# Substitutions in a minibinder against a Bacillales hydrolase

An aspartate on a helix, next to a largely nonpolar strand, marked the binding site on the target, a hydrolase from Bacillales. Structures and outcomes alike were predicted by computer, and none was checked at the bench.

Target: MSRSFLVLYGVGGSGPDHWQRWLQQELVKQGEKVYFPDFPDKDQPDKDVWLDYLSSVFEEISQDEEVIVVAHSLACIMWFHYAASHPKRKIQRAILVAPPSPFLEYEPVMTFFPVPENLVDIATVAEKTLFVLSSTDPYCSVEDASQYLDLGIPCVMLPKMGHINVEAGYGPWPWILDVCLNQQVTL

Starting 65-residue binder: KEKKRYRLKFSDGAGNVEEVEKEFDDEEELLDFMEEKPKEFFKKYGLSSDFFDSNFFIISFLRLR

Folding the sequences together gives this model.
Amino acid sequence: MSRSFLVLYGVGGSGPDHWQRWLQQELVKQGEKVYFPDFPDKDQPDKDVWLDYLSSVFEEISQDEEVIVVAHSLACIMWFHYAASHPKRKIQRAILVAPPSPFLEYEPVMTFFPVPENLVDIATVAEKTLFVLSSTDPYCSVEDASQYLDLGIPCVMLPKMGHINVEAGYGPWPWILDVCLNQQVTL
Amino acid sequence: KEKKRYRLKFSDGAGNVEEVEKEFDDEEELLDFMEEKPKEFFKKYGLSSDFFDSNFFIISFLRLR
Repeated sequence: MSRSFLVLYGVGGSGPDHWQRWLQQELVKQGEKVYFPDFPDKDQPDKDVWLDYLSSVFEEISQDEEVIVVAHSLACIMWFHYAASHPKRKIQRAILVAPPSPFLEYEPVMTFFPVPENLVDIATVAEKTLFVLSSTDPYCSVEDASQYLDLGIPCVMLPKMGHINVEAGYGPWPWILDVCLNQQVTL
Repeated sequence: KEKKRYRLKFSDGAGNVEEVEKEFDDEEELLDFMEEKPKEFFKKYGLSSDFFDSNFFIISFLRLR
């Protein structure tokens, strides 16, 4: 059984210094297969366009591959909508890093909101789902993050990591590599 | 009134781990617990709250019902 990683960036994409690009390189060094697609119009993303593109990406991934999804920021919201479509494709793991507040008001991404009314599908679209949150995320207060805590999905709240992006200092991030390579969160 | 039950795991990243199953009446009680319990944890193991705020304490959550 082969496995592959599908890395999904948020609004504006992930540039060369972003932890997701670093992760892609490290996974490839480990002999892992990595898909890191470029989504259309990343500075002005549209929900339906991104969901259609995600579906086309999954069509290119063999059904024999066990997929591990690693989403950052807006891609987590896209994932919520993908899960709500009840896809037939089995996903081994979904690692959802720094999801913005479900109540976010940010004009370039507003087609992704509201989030799906019933988020329980996130728990069933993948065999294992993990939220990775930051206590100081400017796009999701701890209060708003409580919406994710009630889903029956494991959450890890990491202290003072901002939005877990380049501005917050997250290029190389050995912790996330360990999470990806192991089937358990090492605390 | 329906309570929500969680299994919470607190770790300093240095081998000290505590696991708690606790019921909460509402979201406010949960958030208060998340803020206060780590301070008690670090005090127990001789670390200051300043050390917690400097970013290695990990709170892991699993809702049980």

Below, residues numbered above 100 belong to the target, and the rest to the binder. Initially, the binder's third strand paired with the target through backbone hydrogen bonds from Ile59 to Met157 and from Phe61 to Cys155, while Lys4, Tyr6 and Arg63 surrounded Asp150. Each round was compared with the best design so far, the parent sequence.

## Leu62Val/Arg63Lys

On the third strand, Leu62 rested against Pro154, and Arg63 touched Asp150 and hydrogen-bonded to its backbone. The variant ranked higher and became the parent sequence. Lys63 kept the contact without the bond, while Val62 met Gly152, Ile153, Pro154 and Leu187. Valine's preference for strands may have helped, although neither substitution was isolated.

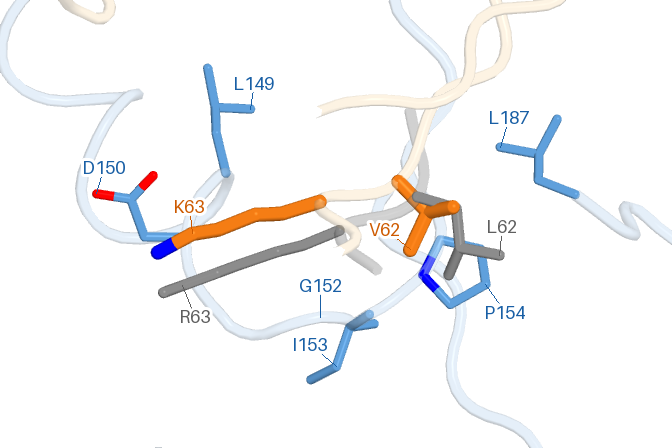
Leu62Val/Arg63Lys near target Asp150, Pro154 and Leu187, with old side chains gray, new ones orange and target residues blue. Only one of the repeated predictions is pictured each time, with dashes for its possible hydrogen bonds; the discussion ignores those that don't recur across predictions.

## Ile59Val

Ile59 supplied the backbone bond to Met157. Valine scored below the parent sequence, and no reliable binding pose emerged. A backbone bond needs no particular side chain, so the missing methyl group may have mattered for packing within the binder.

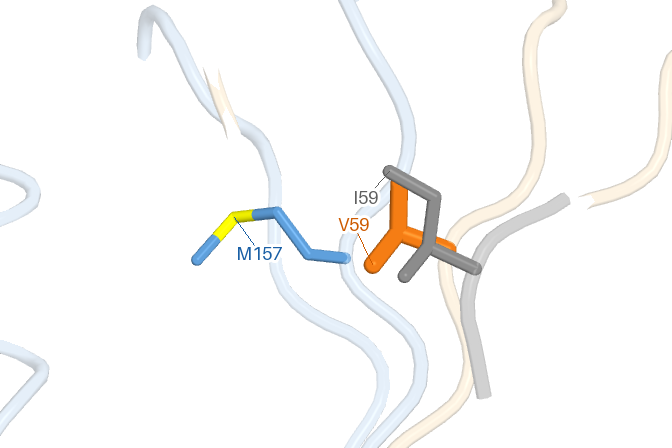
Ile59Val beside target Met157.

## Phe57Met/Ile59Leu

Phe57, in the loop before the third strand, grazed Pro159, and Ile59 paired with Met157. This variant was expected to be a much weaker binder and could not be placed with confidence. Losing the ring or the strand-favoring branch of isoleucine could have unsettled this segment.

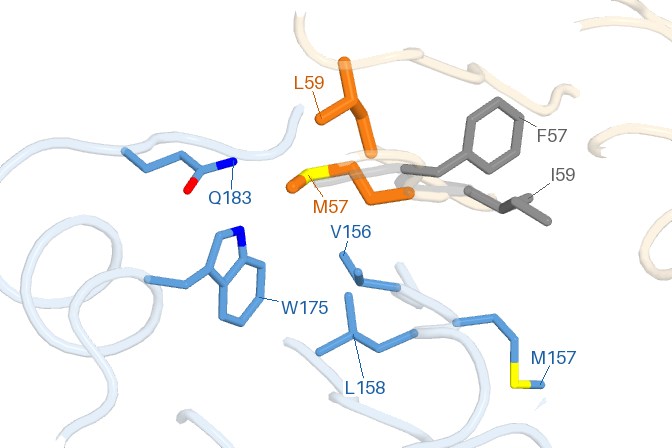
Phe57Met/Ile59Leu, overlaid on the parent's pose, near target Val156, Met157 and Leu158.

## Asp53Asn

Loop residue Asp53 had no lasting contact with the target. Its neutral counterpart ranked lower, with an uncertain pose. The contacts did not explain the decline.

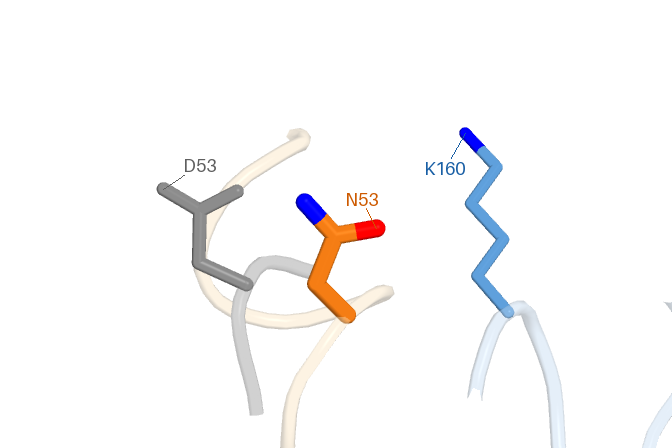
Asp53Asn, overlaid on the parent's pose, near target Lys160.

## Asn55Met/Val62Tyr

Asn55 brushed Met161 and Tyr170 from the loop, and Val62 nestled against Gly152 to Pro154 and Leu187. The pair scored far below the parent sequence and gave no dependable pose. Tyrosine may have been too bulky, or methionine ill suited to the loop.

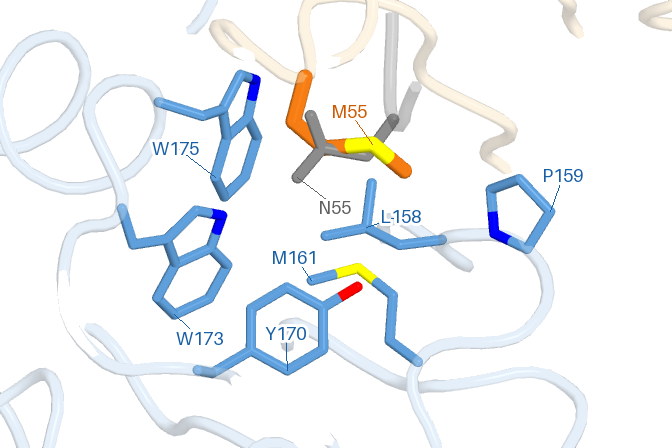
Asn55Met near target Met161 and Tyr170.

## Arg7Leu/Asn55Met

Arg7, on the first strand, lay against Leu187, while Asn55 skimmed Met161 and Tyr170. A weaker binder was predicted, and its placement was unresolved. The second decline involving Met55 suggested that the loop preferred a small polar residue, though methionine was never tried alone.

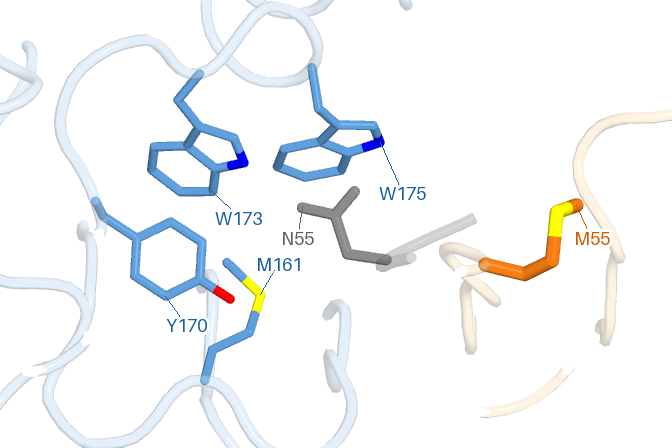
Asn55Met, overlaid on the parent's pose, near target Met161, Tyr170 and Trp175.

## Phe57Ala

Phe57 made only glancing contact with Pro159. Trimming it to alanine ranked lower and left the pose in doubt. Since the ring hardly met the target, it may instead have supported the binder's own loop.

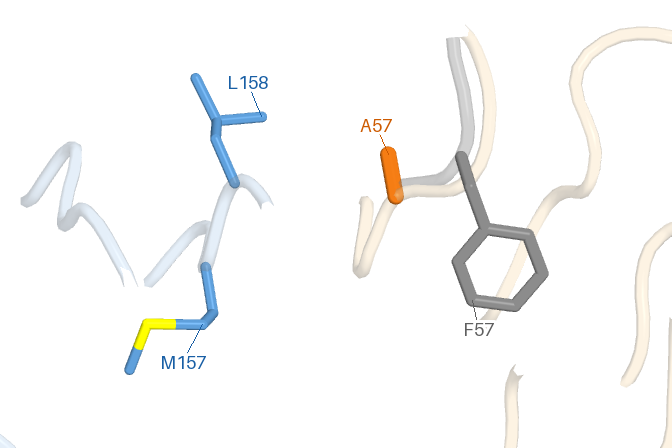
Phe57Ala, overlaid on the parent's pose, near target Met157 and Leu158.

## Glu27His/Ser54Gly

Glu27, on the binder's helix, touched Ser146 and sat near the like charge of Asp150; loop residue Ser54 had no persistent contact. The variant scored far above the parent sequence and replaced it. His27 contacted Ser146 and Leu149 and hydrogen-bonded to Asp150, while Gly54 formed a backbone bond with Pro159. Relief of charge repulsion and glycine's backbone freedom were both plausible causes.

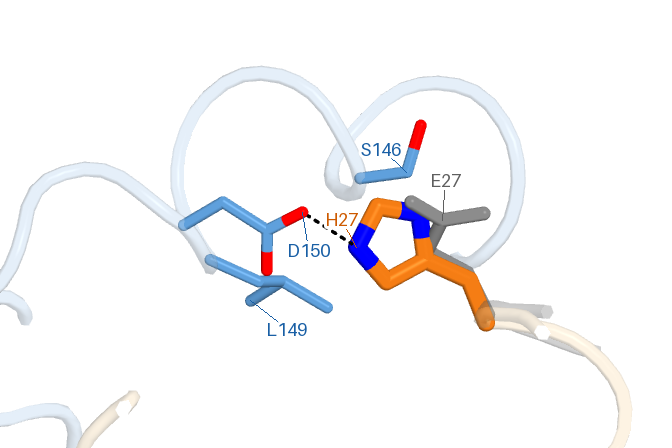
Glu27His beside target Ser146, Leu149 and Asp150.

## Asp53Asn/Ile59Val

Asp53 now lightly touched Pro159, and Ile59 still paired with Met157. Together, these substitutions ranked far lower. Val59 kept the backbone bond, but Phe52 and Gly54 both lost their hold on Pro159, suggesting that the loop had shifted.

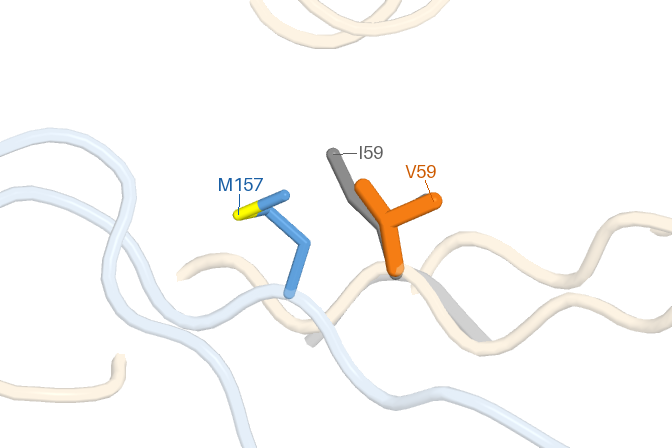
Ile59Val next to target Met157.

## Phe61Leu

Phe61 packed against Leu149 and Cys155 and shared a backbone bond with the latter. With leucine, the design was expected to be a stronger binder, and it was carried forward. Those contacts persisted, while His27 left Leu149 and Asp150 to bond with the Val142 backbone and joined Leu31 against Glu143. The smaller side chain probably let the binder's helix settle differently.

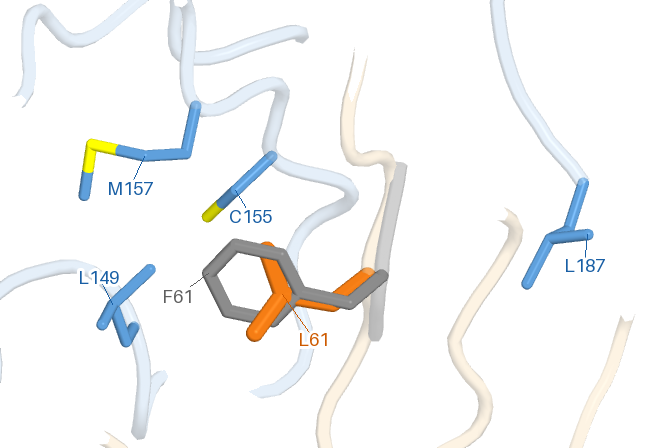
Phe61Leu near target Leu149, Cys155 and Met157.

## Ile58Lys/Ser60Phe

On the third strand, Ile58 touched Leu158 and Trp175, while Ser60 only skirted Cys155, Val156 and Val185 to Leu187. The pair ranked higher and became the parent sequence. Lys58 added Val156 to the existing contacts, and Phe60 covered Val156, Val185 and Leu187. The ring and lysine's long hydrocarbon stem may each have buried more nonpolar surface.

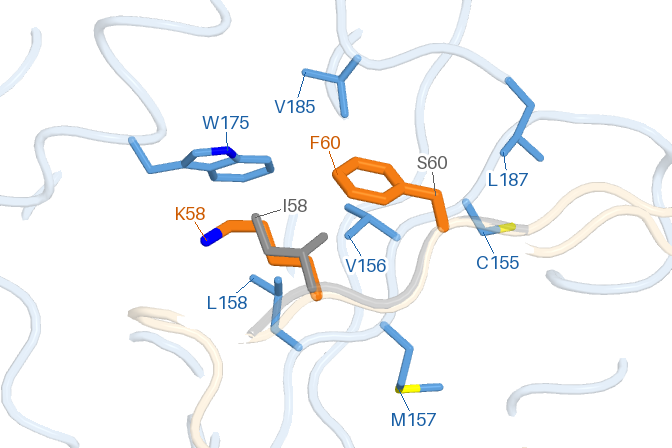
Ile58Lys/Ser60Phe near target Val156, Leu158, Trp175, Val185 and Leu187.

## Leu30Val/Lys63Glu

Leu30 grazed Leu149 from the helix, and Lys63 lay against Asp150. The ranking was essentially unchanged, so the parent sequence stayed. Glu63 still touched Asp150 and bonded to the Gly152 backbone, while Tyr6 lost its bond to Asp150. A positive charge at position 63 appeared dispensable.

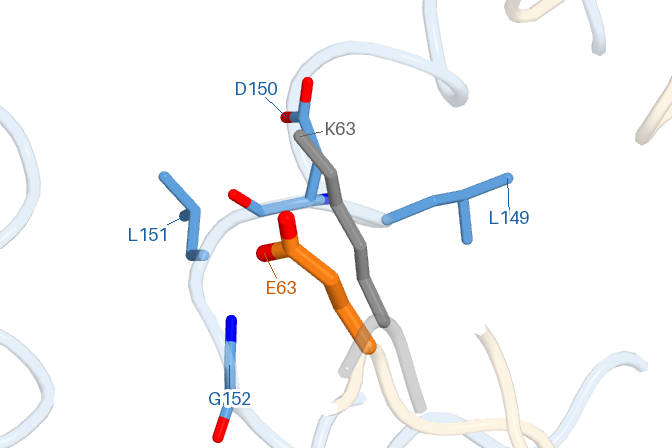
Lys63Glu near target Asp150 and Gly152.

## Asp53Val/Phe60Met

Asp53 brushed Pro159 and Lys160, and Phe60 covered Val156, Val185 and Leu187. This variant scored about level with the parent sequence and was not adopted. Val53 stayed peripheral, and Met60 retained Val156 and Leu187, suggesting that another sizable nonpolar residue could serve there.

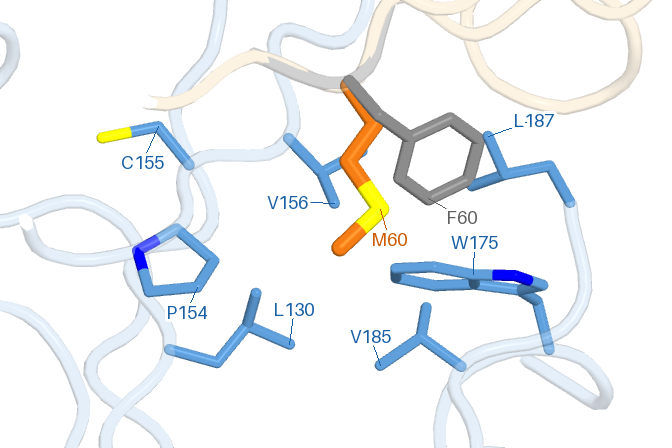
Phe60Met near target Val156, Val185 and Leu187.

## His27Leu/Leu31Phe

His27 bonded to the Val142 backbone and touched Glu143 and Ser146; Leu31 lay against Val142 and Glu143. Predicted binding held roughly steady, and the parent sequence remained. Leu27 kept only Ser146, but Phe31 spanned Val142, Ser146 and Leu149, and Lys63 formed a salt bridge with Asp150. These gains perhaps offset the lost bond.

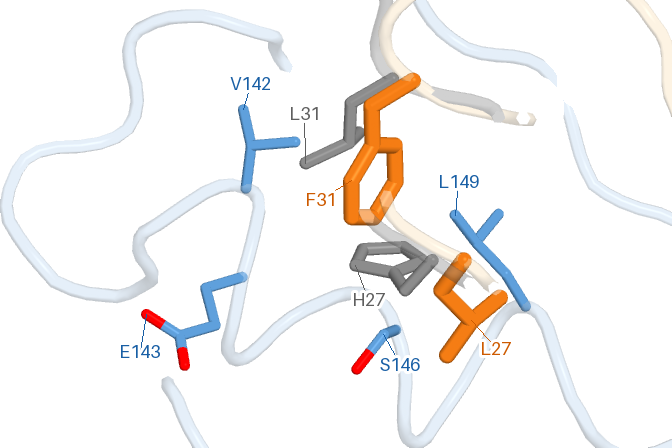
His27Leu/Leu31Phe facing target Val142, Glu143, Ser146 and Leu149.

## Lys58Ile/Leu61Phe

Lys58 touched Val156, Leu158 and Trp175, and Leu61 met Leu149 and Cys155. Restoring both starting residues ranked far lower. Ile58 lost Val156, His27 swung from Val142 back to Asp150, and the binder's helix released Glu143. This fitted the idea that a ring at position 61 altered the helix's seating, though Ile58 may have shared the cost.

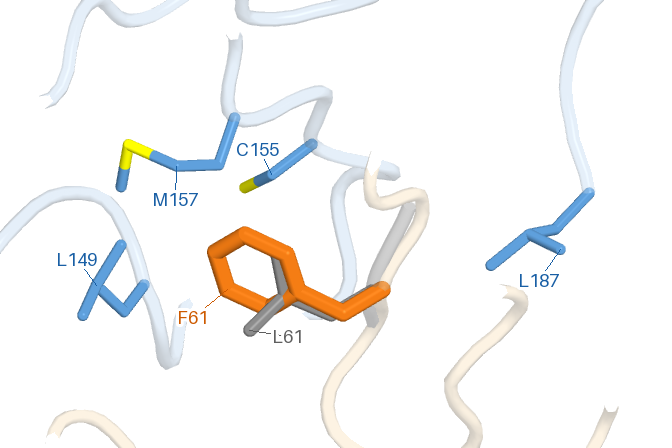
Leu61Phe beside target Leu149, Cys155 and Met157.

## Gly54Tyr/Leu61Phe

Gly54 made the backbone bond to Pro159, and Leu61 packed against Leu149 and Cys155. The result was expected to be a much weaker binder. Tyr54 touched Pro159 and Lys160 but lost the bond, possibly because it could not adopt glycine's conformation. With Phe61, the helix again let go of Glu143.

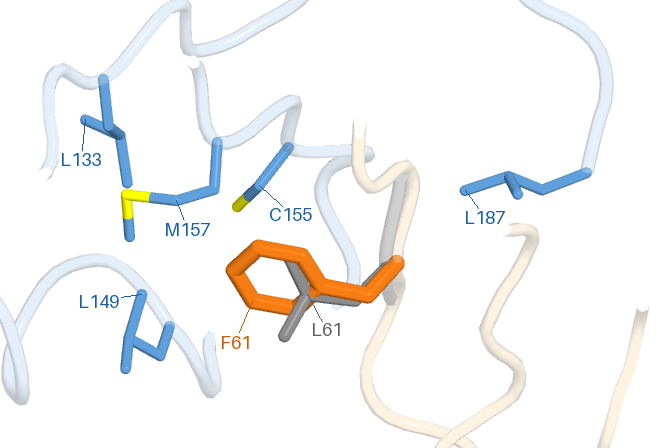
Leu61Phe near target Leu133, Leu149 and Cys155.

## Tyr6Phe/Leu31Ile

Tyr6 hydrogen-bonded to Asp150 from the first strand, and Leu31 touched Val142 and Glu143. The variant ranked about equal and was set aside. Ile31 kept both contacts, Phe6 leaned on Leu149, and His27 bonded to Ser146 and Asp150, perhaps compensating for the missing hydroxyl.

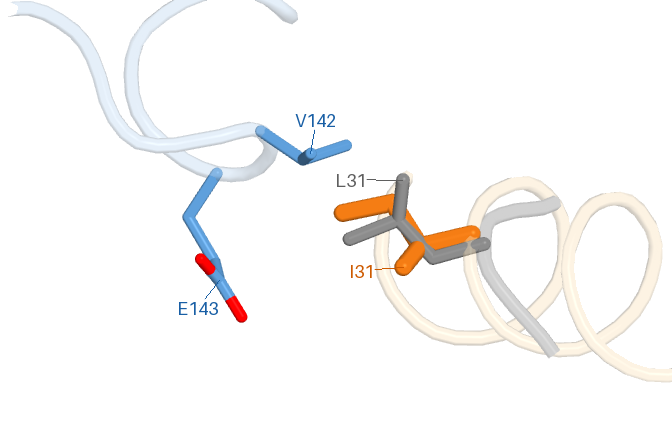
Leu31Ile against target Val142 and Glu143.

## His27Asn/Lys58Arg

His27 engaged Val142, Glu143 and Ser146, while Lys58 lay across Val156, Leu158 and Trp175. The pair scored on a par with the parent sequence, which was retained. Asn27 bonded to Ser146 and Asp150, and Arg58 kept Leu158 and Trp175. Chemically similar side chains seemed able to fill both roles.

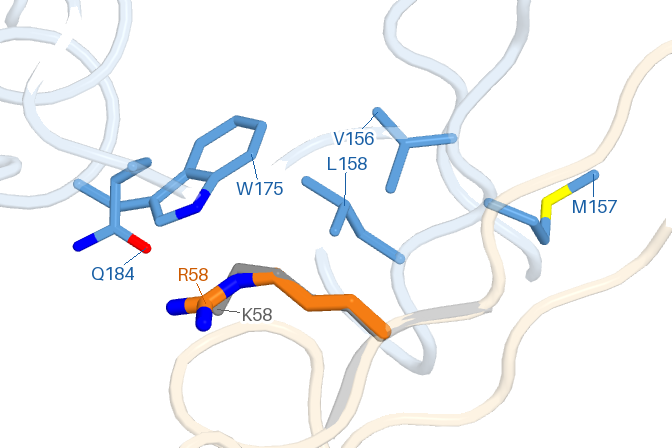
Lys58Arg near target Val156, Leu158 and Trp175.

## The best design and what the predictions favored

The best design combined Glu27His/Ser54Gly/Ile58Lys/Ser60Phe/Phe61Leu/Leu62Val/Arg63Lys. It ranked far higher than the starting binder, with a confidently predicted interface.

Final sequence: KEKKRYRLKFSDGAGNVEEVEKEFDDHEELLDFMEEKPKEFFKKYGLSSDFFDGNFFKIFLVKLR

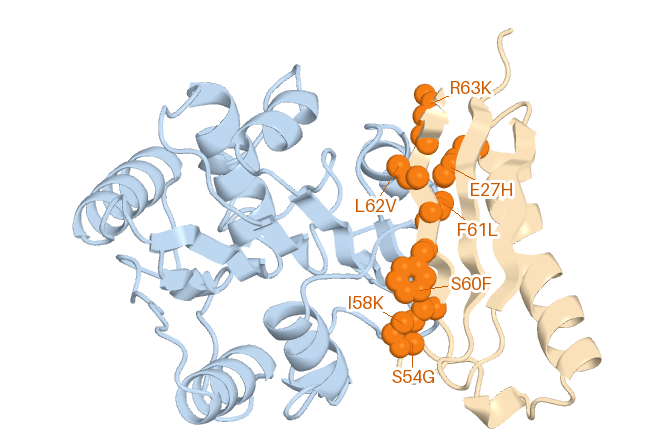
The final complex, with the target pale blue, the binder pale orange and side chains that differ from the start as orange spheres.

The predictions favored a binder strand paired with target Cys155 and Met157 through the backbones of positions 61 and 59. Isoleucine was preferred to valine at 59, and leucine to phenylalanine at 61. The better designs also carried a compact valine at 62 against Pro154, a large nonpolar residue at 60 over Val156 and Leu187, and lysine or arginine at 58 across Leu158 and Trp175, although these were changed only in pairs.

In the loop, the predictions favored glycine at 54 for the backbone bond to Pro159, Phe57 despite its scant target contact, and Asn55, which ultimately bonded to Tyr170. On the helix, position 31 accepted several nonpolar residues against Val142, and position 27 accepted histidine, asparagine or leucine. Lys4 and Tyr6 engaged Asp150, but the tyrosine hydroxyl appeared replaceable.

The clearest choices to avoid were Asn53, Ala57, Val59 and Phe61, each disfavored in a single-substitution comparison. Glu27 near Asp150, Tyr54, Met55 and Tyr62 were also suspect, though only on the evidence of paired substitutions.